# Mutating a nanobody against a colicin D domain

The nanobody covered a surface made up of a short helix near the target's C-terminus, a nearby strand and the N-terminal tail. The target was a colicin D domain-containing protein from Mycobacteriales.

Target sequence: MIDEVPLQTDLRQIEEKYSQHAEDFGVTDPRGRAGFGNFDRALKQFVDDPATMHIQGTFRGQPAILNYNPDSGLCVIQKPDGTFISGWKLSPEQTHNVLTRGSL

Starting nanobody: QVKLQESGGGLVQPGGSLRLSCASSVPISTFLSTGWYRQAPGKQRELVAGILRTGGTYYADSVKGRFTISRDDAKNTVFLQMNSLTTEDTAVYYCNASLRIGRNLPYYWGQGTQVTVSS

This is the structural model for those sequences.
């Protein structure tokens, strides 16, 4: 595991992932500016949470940081430079792979 | 440091059952994930079943409905109940566990136990 790398987001990425994933992070606002802002904040708070593990690994075969929280089962994925890729609540199989092989 | 020991393997006829046990030298309540793997001769080791600390389970399609993973924290043991066995289930079965130790996420393997399904 590594130290936290600050999550870097932009509005386009937030908009792209909102409908599929915002609710996993407790964001239930209608799609729009307030919802996108709340999702961005929720993702950054998640990565900054002391209980979140920062696992250096891979996503779809590419180097990535897998920010996994064992209490919630949530994961936020970023590139090594901090760029947000995606995030969701992992299935048991995905969780096992993250914990044993560092991969998604 | 962490030791896992499998038991319960053996010879069984098709349609029979076996219960595998994985005993741990440390409390299994500390494990984030525990899984059973198997490896048949000439094949790659494959994940068969897994159980998370939170209770979530996973099964390979080939064993769904026939195998059940469970754990008993008081007995410090993870189990694999294997029912309706076929010759395709013949393999060495290994348990594996992952836990957080400081800044590390090590994982450990047992030595394996042979399961042979044969007439």
């Amino acid at each position: 595991m590594i130290d936290e790398v600050p999550l870097q987001t932009d509005l386009r990425q937030i908009e792209e992932k909102y409908s599929q994933h915002a609710e996993d992070f407790g964001v239930t606002d209608p799609r729009g500016r307030a919802g996108f802002g709340n999702f961005d904040r929720a993702l950054k708070q998640f990565v900054d949470d002391p209980a979140t593990m920062h696992i250096q690994g891979t996503f779809r075969g590419q180097p990535a940081i897998l920010n996994y929280n064992p209490d919630s089962g949530l994961c936020v994925i970023q590139k090594p430079d901090g760029t947000f890729i995606s995030g969701w609540k992992l299935s048991p199989e995905q969780t096992h792979n993250v914990l044993t092989r560092g991969s998604l | 440091q962490v030791k896992l020991q499998e038991s319960g393997g053996g010879l069984v006829q098709p349609g029979g059952s076996l219960r595998l046990s994985c005993a741990s030298s440390v409390p299994i309540s500390t494990f984030l994930s525990t899984g059973w793997y198997r490896q048949a001769p000439g094949k790659q080791r494959e994940l068969v079943a897994g159980i998370l600390r939170t209770g979530g389970t996973y099964y390979a399609d080939s064993v769904k409905g026939r195998f059940t993973i469970s754990r008993d924290d008081a007995k410090n043991t993870v189990f694999l109940q294997m029912n309706s066995l076929t010759t395709e289930d013949t393999a060495v079965y290994y348990c594996n566990a992952s836990l957080r130790i400081g800044r590390n996420l090590p994982y450990y393997w047992g030595q394996g136990t042979q399961v042979t399904v044969s007439s």

All structures and binding effects here were computed, not measured. Numbering runs sequentially along each chain, without an antibody scheme. Residues belong to the nanobody unless marked as the target's. Each step was made on, and compared with, the best design so far, the incumbent.

## Step 1: L52F/T57V

In CDR2, L52 packed against target P92 and T95, while T57 grazed target P92. The variant ranked lower than the starting design. It had no reliable pose, leaving the cause uncertain.

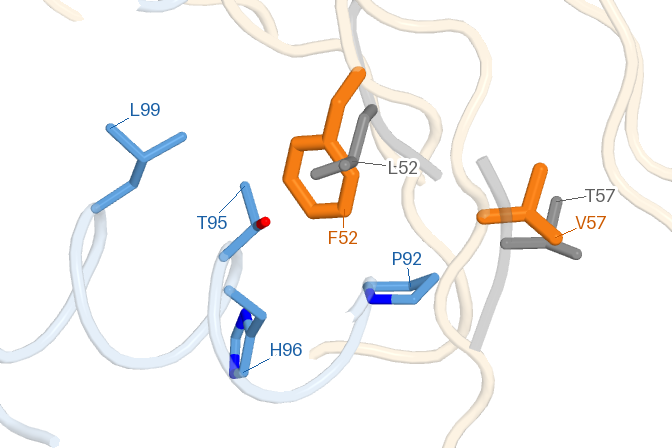
L52F/T57V near target P92, T95, H96 and L99, with old side chains gray, new ones orange and target residues blue. Throughout, dashed lines are the polar contacts of just the one model drawn; the text follows the consensus of the predictions, so the two can differ.

## Step 2: L52M/T57Q

The same two residues, both beside target P92, became methionine and glutamine. Computed binding went down, again without a trustworthy pose. Either mutation could have been responsible.

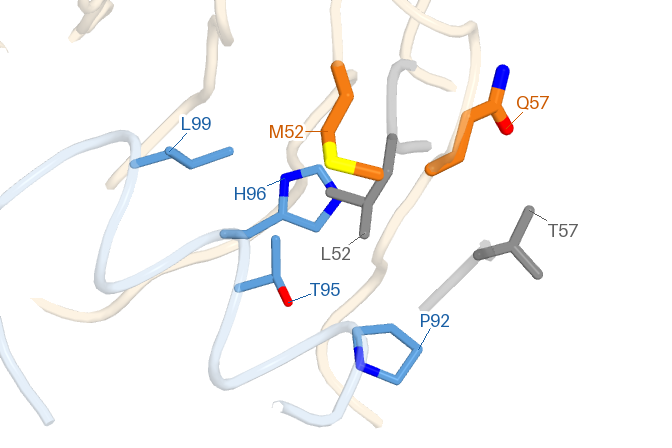
L52M/T57Q near target P92, T95, H96 and L99.

## Step 3: S33H

S33 in CDR1 hydrogen-bonded to target H96. Histidine was predicted to be tolerated, and the incumbent stayed. H33 only brushed target L99, while Y107 gained a hydrogen bond to that residue's backbone. The serine's bond seemed dispensable, or its loss was offset.

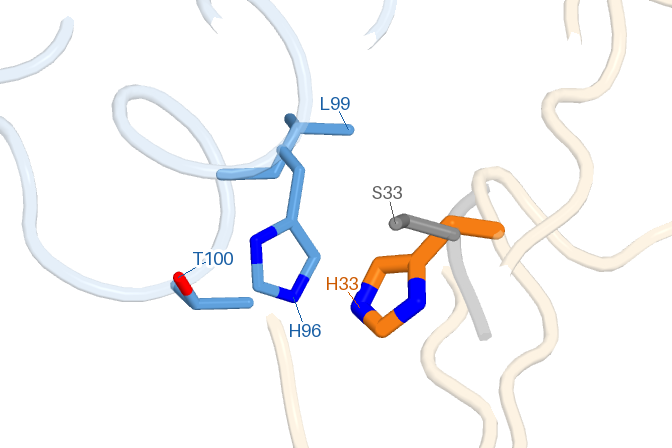
S33H near target H96, L99 and T100.

## Step 4: S98V/N104T

Both CDR3 residues made marginal contact, S98 with target L99 and T100, and N104 with target M1. The pair ranked higher and became the incumbent. V98 had no steady contact and T104 remained peripheral. L32 gained packing on target P70 and R103 on target I2, but S33 and Y37 lost their bonds to target H96. These contacts offered no clear explanation, though β-branched residues may have steadied the loop.

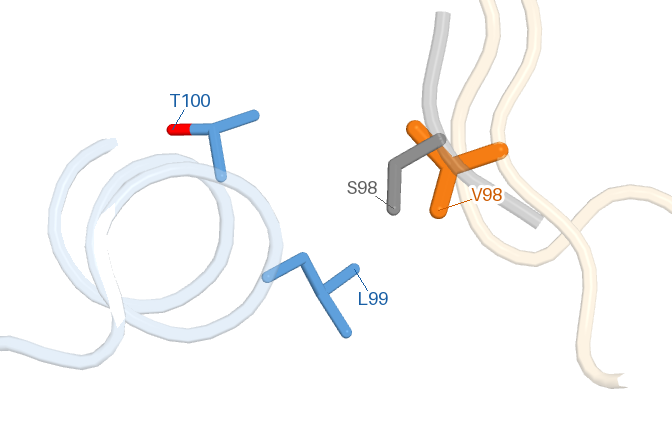
S98V near target L99 and T100.

## Step 5: Y107Q

Y107 in CDR3 packed on target T100 and hydrogen-bonded to the backbone of target L99. Glutamine was predicted to be advantageous and was carried forward. Q107 kept the packing but bonded to the backbone of target T100 instead. The bonds to target H96 returned, and V98 settled against target L99. A slimmer, flexible amide may have suited the exposed backbone at the helix end.

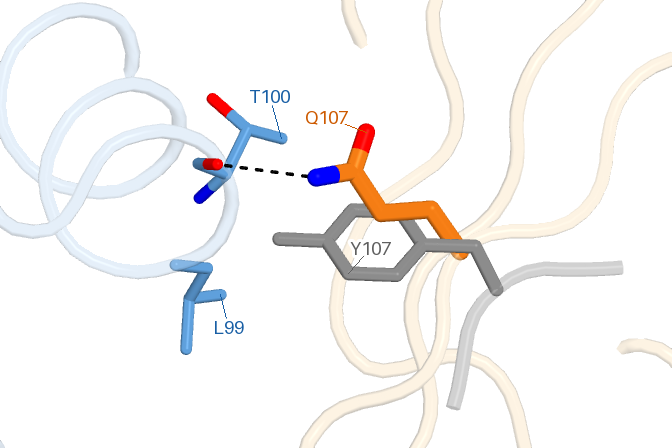
Y107Q near target L99 and T100.

## Step 6: S33A/R53I

S33 hydrogen-bonded to target H96, and R53 in CDR2 formed a salt bridge with target D71. Computed binding held roughly level, so the incumbent remained. A33 lightly touched target H96 and L99, and I53 made no lasting contact. Neither polar interaction appeared essential.

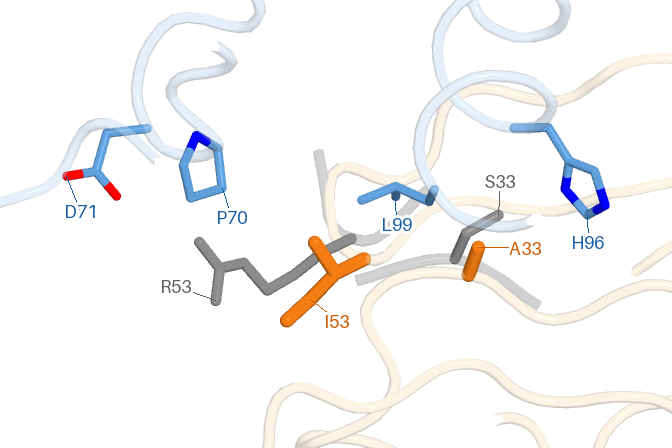
S33A/R53I near target P70, D71, H96 and L99.

## Step 7: R100Q/R103E/T104L

In CDR3, R100 packed on target M1 and M53, and T104 skimmed target M1. R103 had a backbone-to-backbone hydrogen bond with target M1 and a salt bridge to target D3. The combination was predicted to be damaging. Packing and the backbone bond survived, but E103 placed a negative charge beside target D3. Repulsion was the likeliest cause, although it was not isolated.

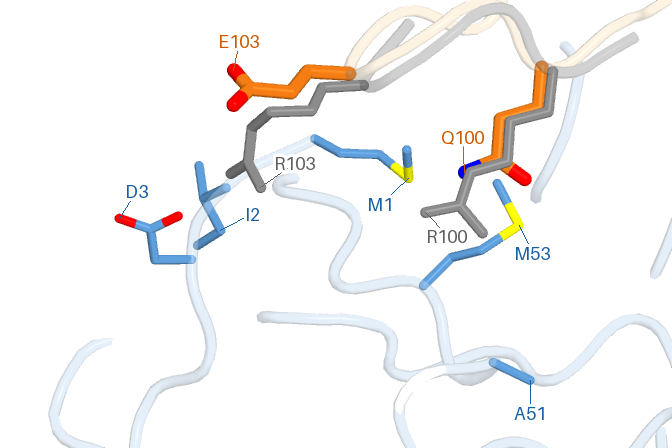
R100Q and R103E near target M1, I2, D3, A51 and M53.

## Step 8: L105G

L105 in CDR3 lay against target M53, I55 and L99. Computed binding went down sharply. G105 made only glancing contacts, and both R100's packing and R103's backbone bond to target M1 disappeared. The leucine probably covered this hydrophobic patch while also holding the loop against the tail.

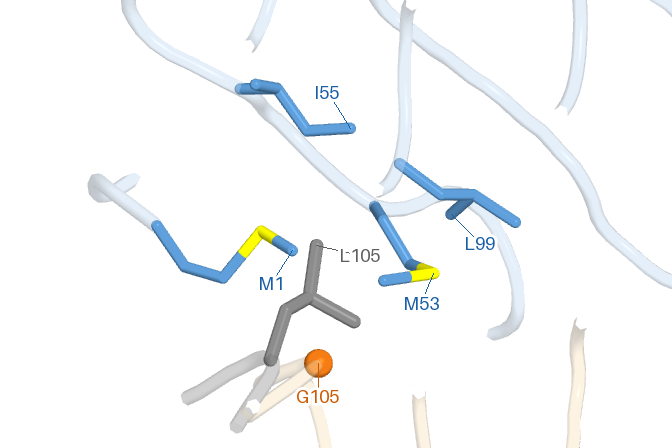
L105G near target M1, M53, I55 and L99.

## Step 9: S33A/T34A/Y58N

S33 bonded to target H96, its neighbor T34 had no stable contact, and Y58 in CDR2 packed on target P92, E93 and H96. This variant ranked higher and replaced the incumbent. Both alanines grazed target H96, N58 still packed on target P92 and E93, and L105 lost its packing on target L99. Smaller side chains may have let the helix seat more comfortably, but no single mutation could be credited.

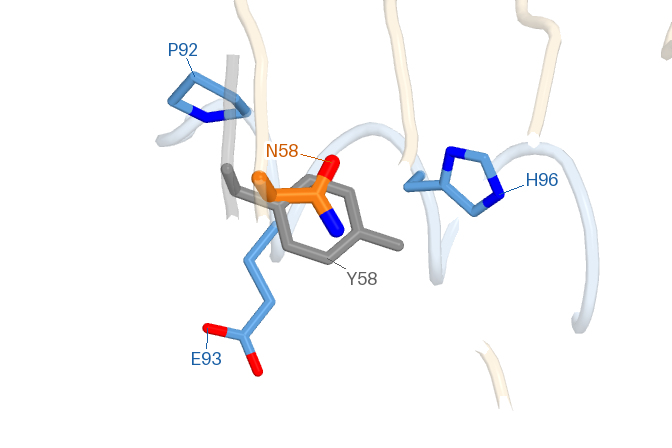
Y58N near target P92, E93 and H96.

## Step 10: N58G/G102K

N58 rested on target P92 and E93, while G102 in CDR3 just reached target M1. The pair ranked lower. G58 retained only a faint contact with target P92, and K102 added no firm contact. Lost packing or the loss of a flexible loop glycine could have accounted for the drop.

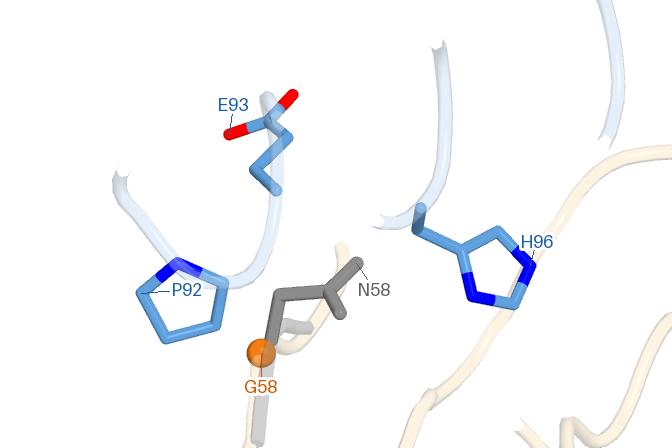
N58G near target P92, E93 and H96.

## Step 11: L52Y/L105M

L52 packed on target P92 and T95, and L105 on target M53 and I55. Together the mutations were predicted to be tolerated, leaving the incumbent in place. Both kept those contacts, with Y52 also reaching target H96 and M105 reaching target M1 and L99. V98 and Q107 lost packing, perhaps canceling the gains. Since tyrosine fitted, bulk at position 52 alone seemed unlikely to explain step 1.

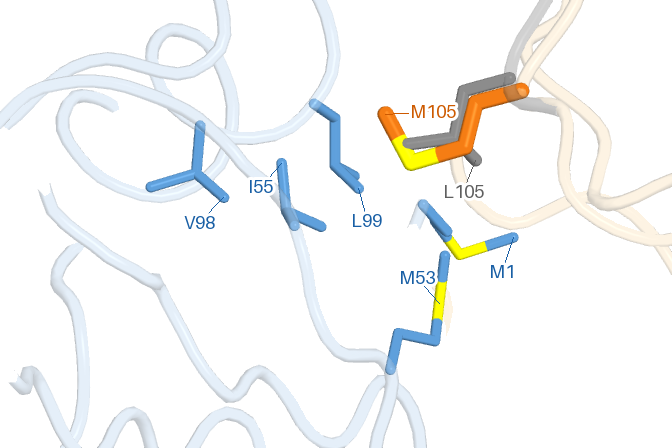
L105M near target M1, M53, I55, V98 and L99.

## Step 12: L52G

This mutation removed the leucine side chain that lay on target P92 and T95. The design ranked far lower. G52 had no persistent target contact, suggesting that the start of the helix needed a substantial nonpolar surface against it.

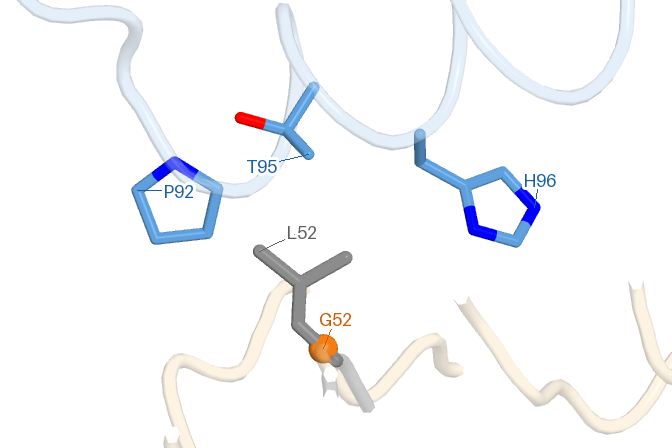
L52G near target P92, T95 and H96.

## Step 13: G56R/N96F/L105F

G56 in CDR2 grazed target P92, N96 in CDR3 grazed target T100, and L105 packed on target M53 and I55. Computed binding went down. F96 packed on target H96, and F105 extended to target M1 and L99. R56 gained packing and a bond to the backbone of target L90, but sat near the like-charged target K89. Repulsion or crowding may have outweighed the added contacts.

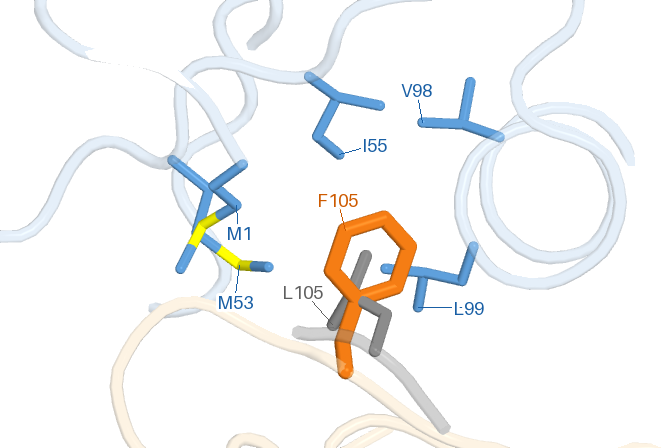
L105F near target M1, M53, I55, V98 and L99.

## Step 14: G50V/L105N/Q107D

G50 in CDR2 lay just within reach of target H96, L105 covered target M53 and I55, and Q107 bonded to and packed on target T100. The set was predicted to be severely damaging. No dependable pose emerged, so a polar residue on the hydrophobic patch was only one possible cause.

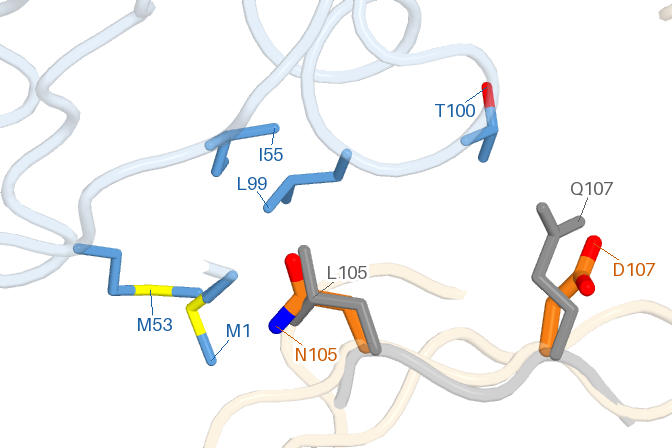
L105N and Q107D, laid onto the incumbent's pose, near target M1, M53, I55, L99 and T100.

## Step 15: L105V/Q107N

L105, on target M53 and I55, and Q107, bonded to target T100, were each shortened. The result ranked much lower. V105 packed on target M1 and M53 but missed target I55, and N107 lost the hydrogen bond. Both kept their chemical character, so insufficient reach at either or both was the likely problem.

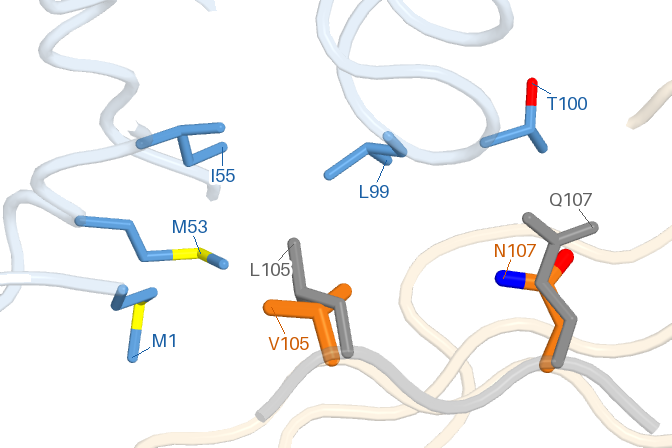
L105V/Q107N near target M1, M53, I55, L99 and T100.

## Step 16: L32V/G102R

L32 in CDR1 packed on target M53 and L99, and G102 brushed target M1. The pair was predicted to be damaging. V32 held target L99 but lost target M53, while R102 stayed marginal. Shorter reach may have mattered, though step 10 had also replaced G102 and ranked lower.

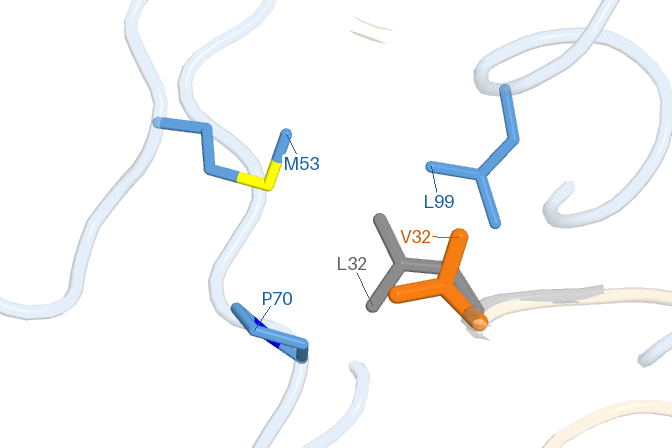
L32V near target M53, P70 and L99.

## The resulting design

The step 9 design was the best overall. It carried S33A/T34A/Y58N/S98V/N104T/Y107Q, had a confidently predicted interface and ranked far higher than the start.

Final nanobody: QVKLQESGGGLVQPGGSLRLSCASSVPISTFLAAGWYRQAPGKQRELVAGILRTGGTNYADSVKGRFTISRDDAKNTVFLQMNSLTTEDTAVYYCNAVLRIGRTLPQYWGQGTQVTVSS

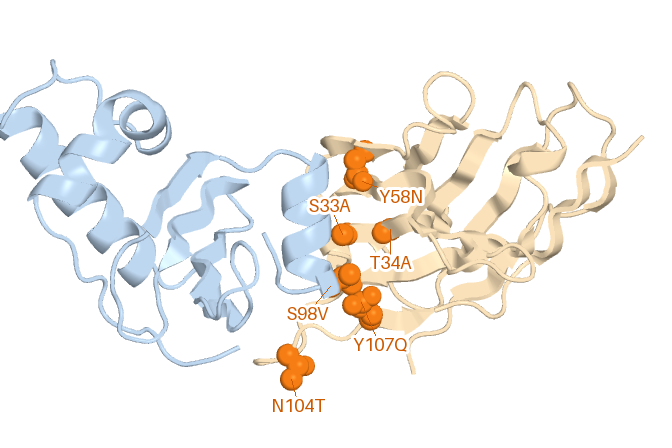
The whole final complex, with the target pale blue, the nanobody pale orange and side chains that differ from the start as orange spheres.

## What this target wants

The predictions favored long nonpolar side chains on two patches: L105, alongside L32 and V98, over target M53, I55 and L99, and L52 against target P92 and T95. Methionine at 105 and tyrosine at 52 were tolerated together, whereas glycine at either position was very costly.

Around these patches, the models favored glutamine at 107 for the backbone of target T100, and arginine at 103 beside target D3, with R100 packing on target M1 and M53. Framework Y37 and L47 met target H96 but were never varied. Smaller residues at 33, 34 and 58 were favored as a group.

The predictions argued, less firmly because the mutations came in combination, against shortening 32 or 107, replacing G102, and placing like charges near target D3 or K89.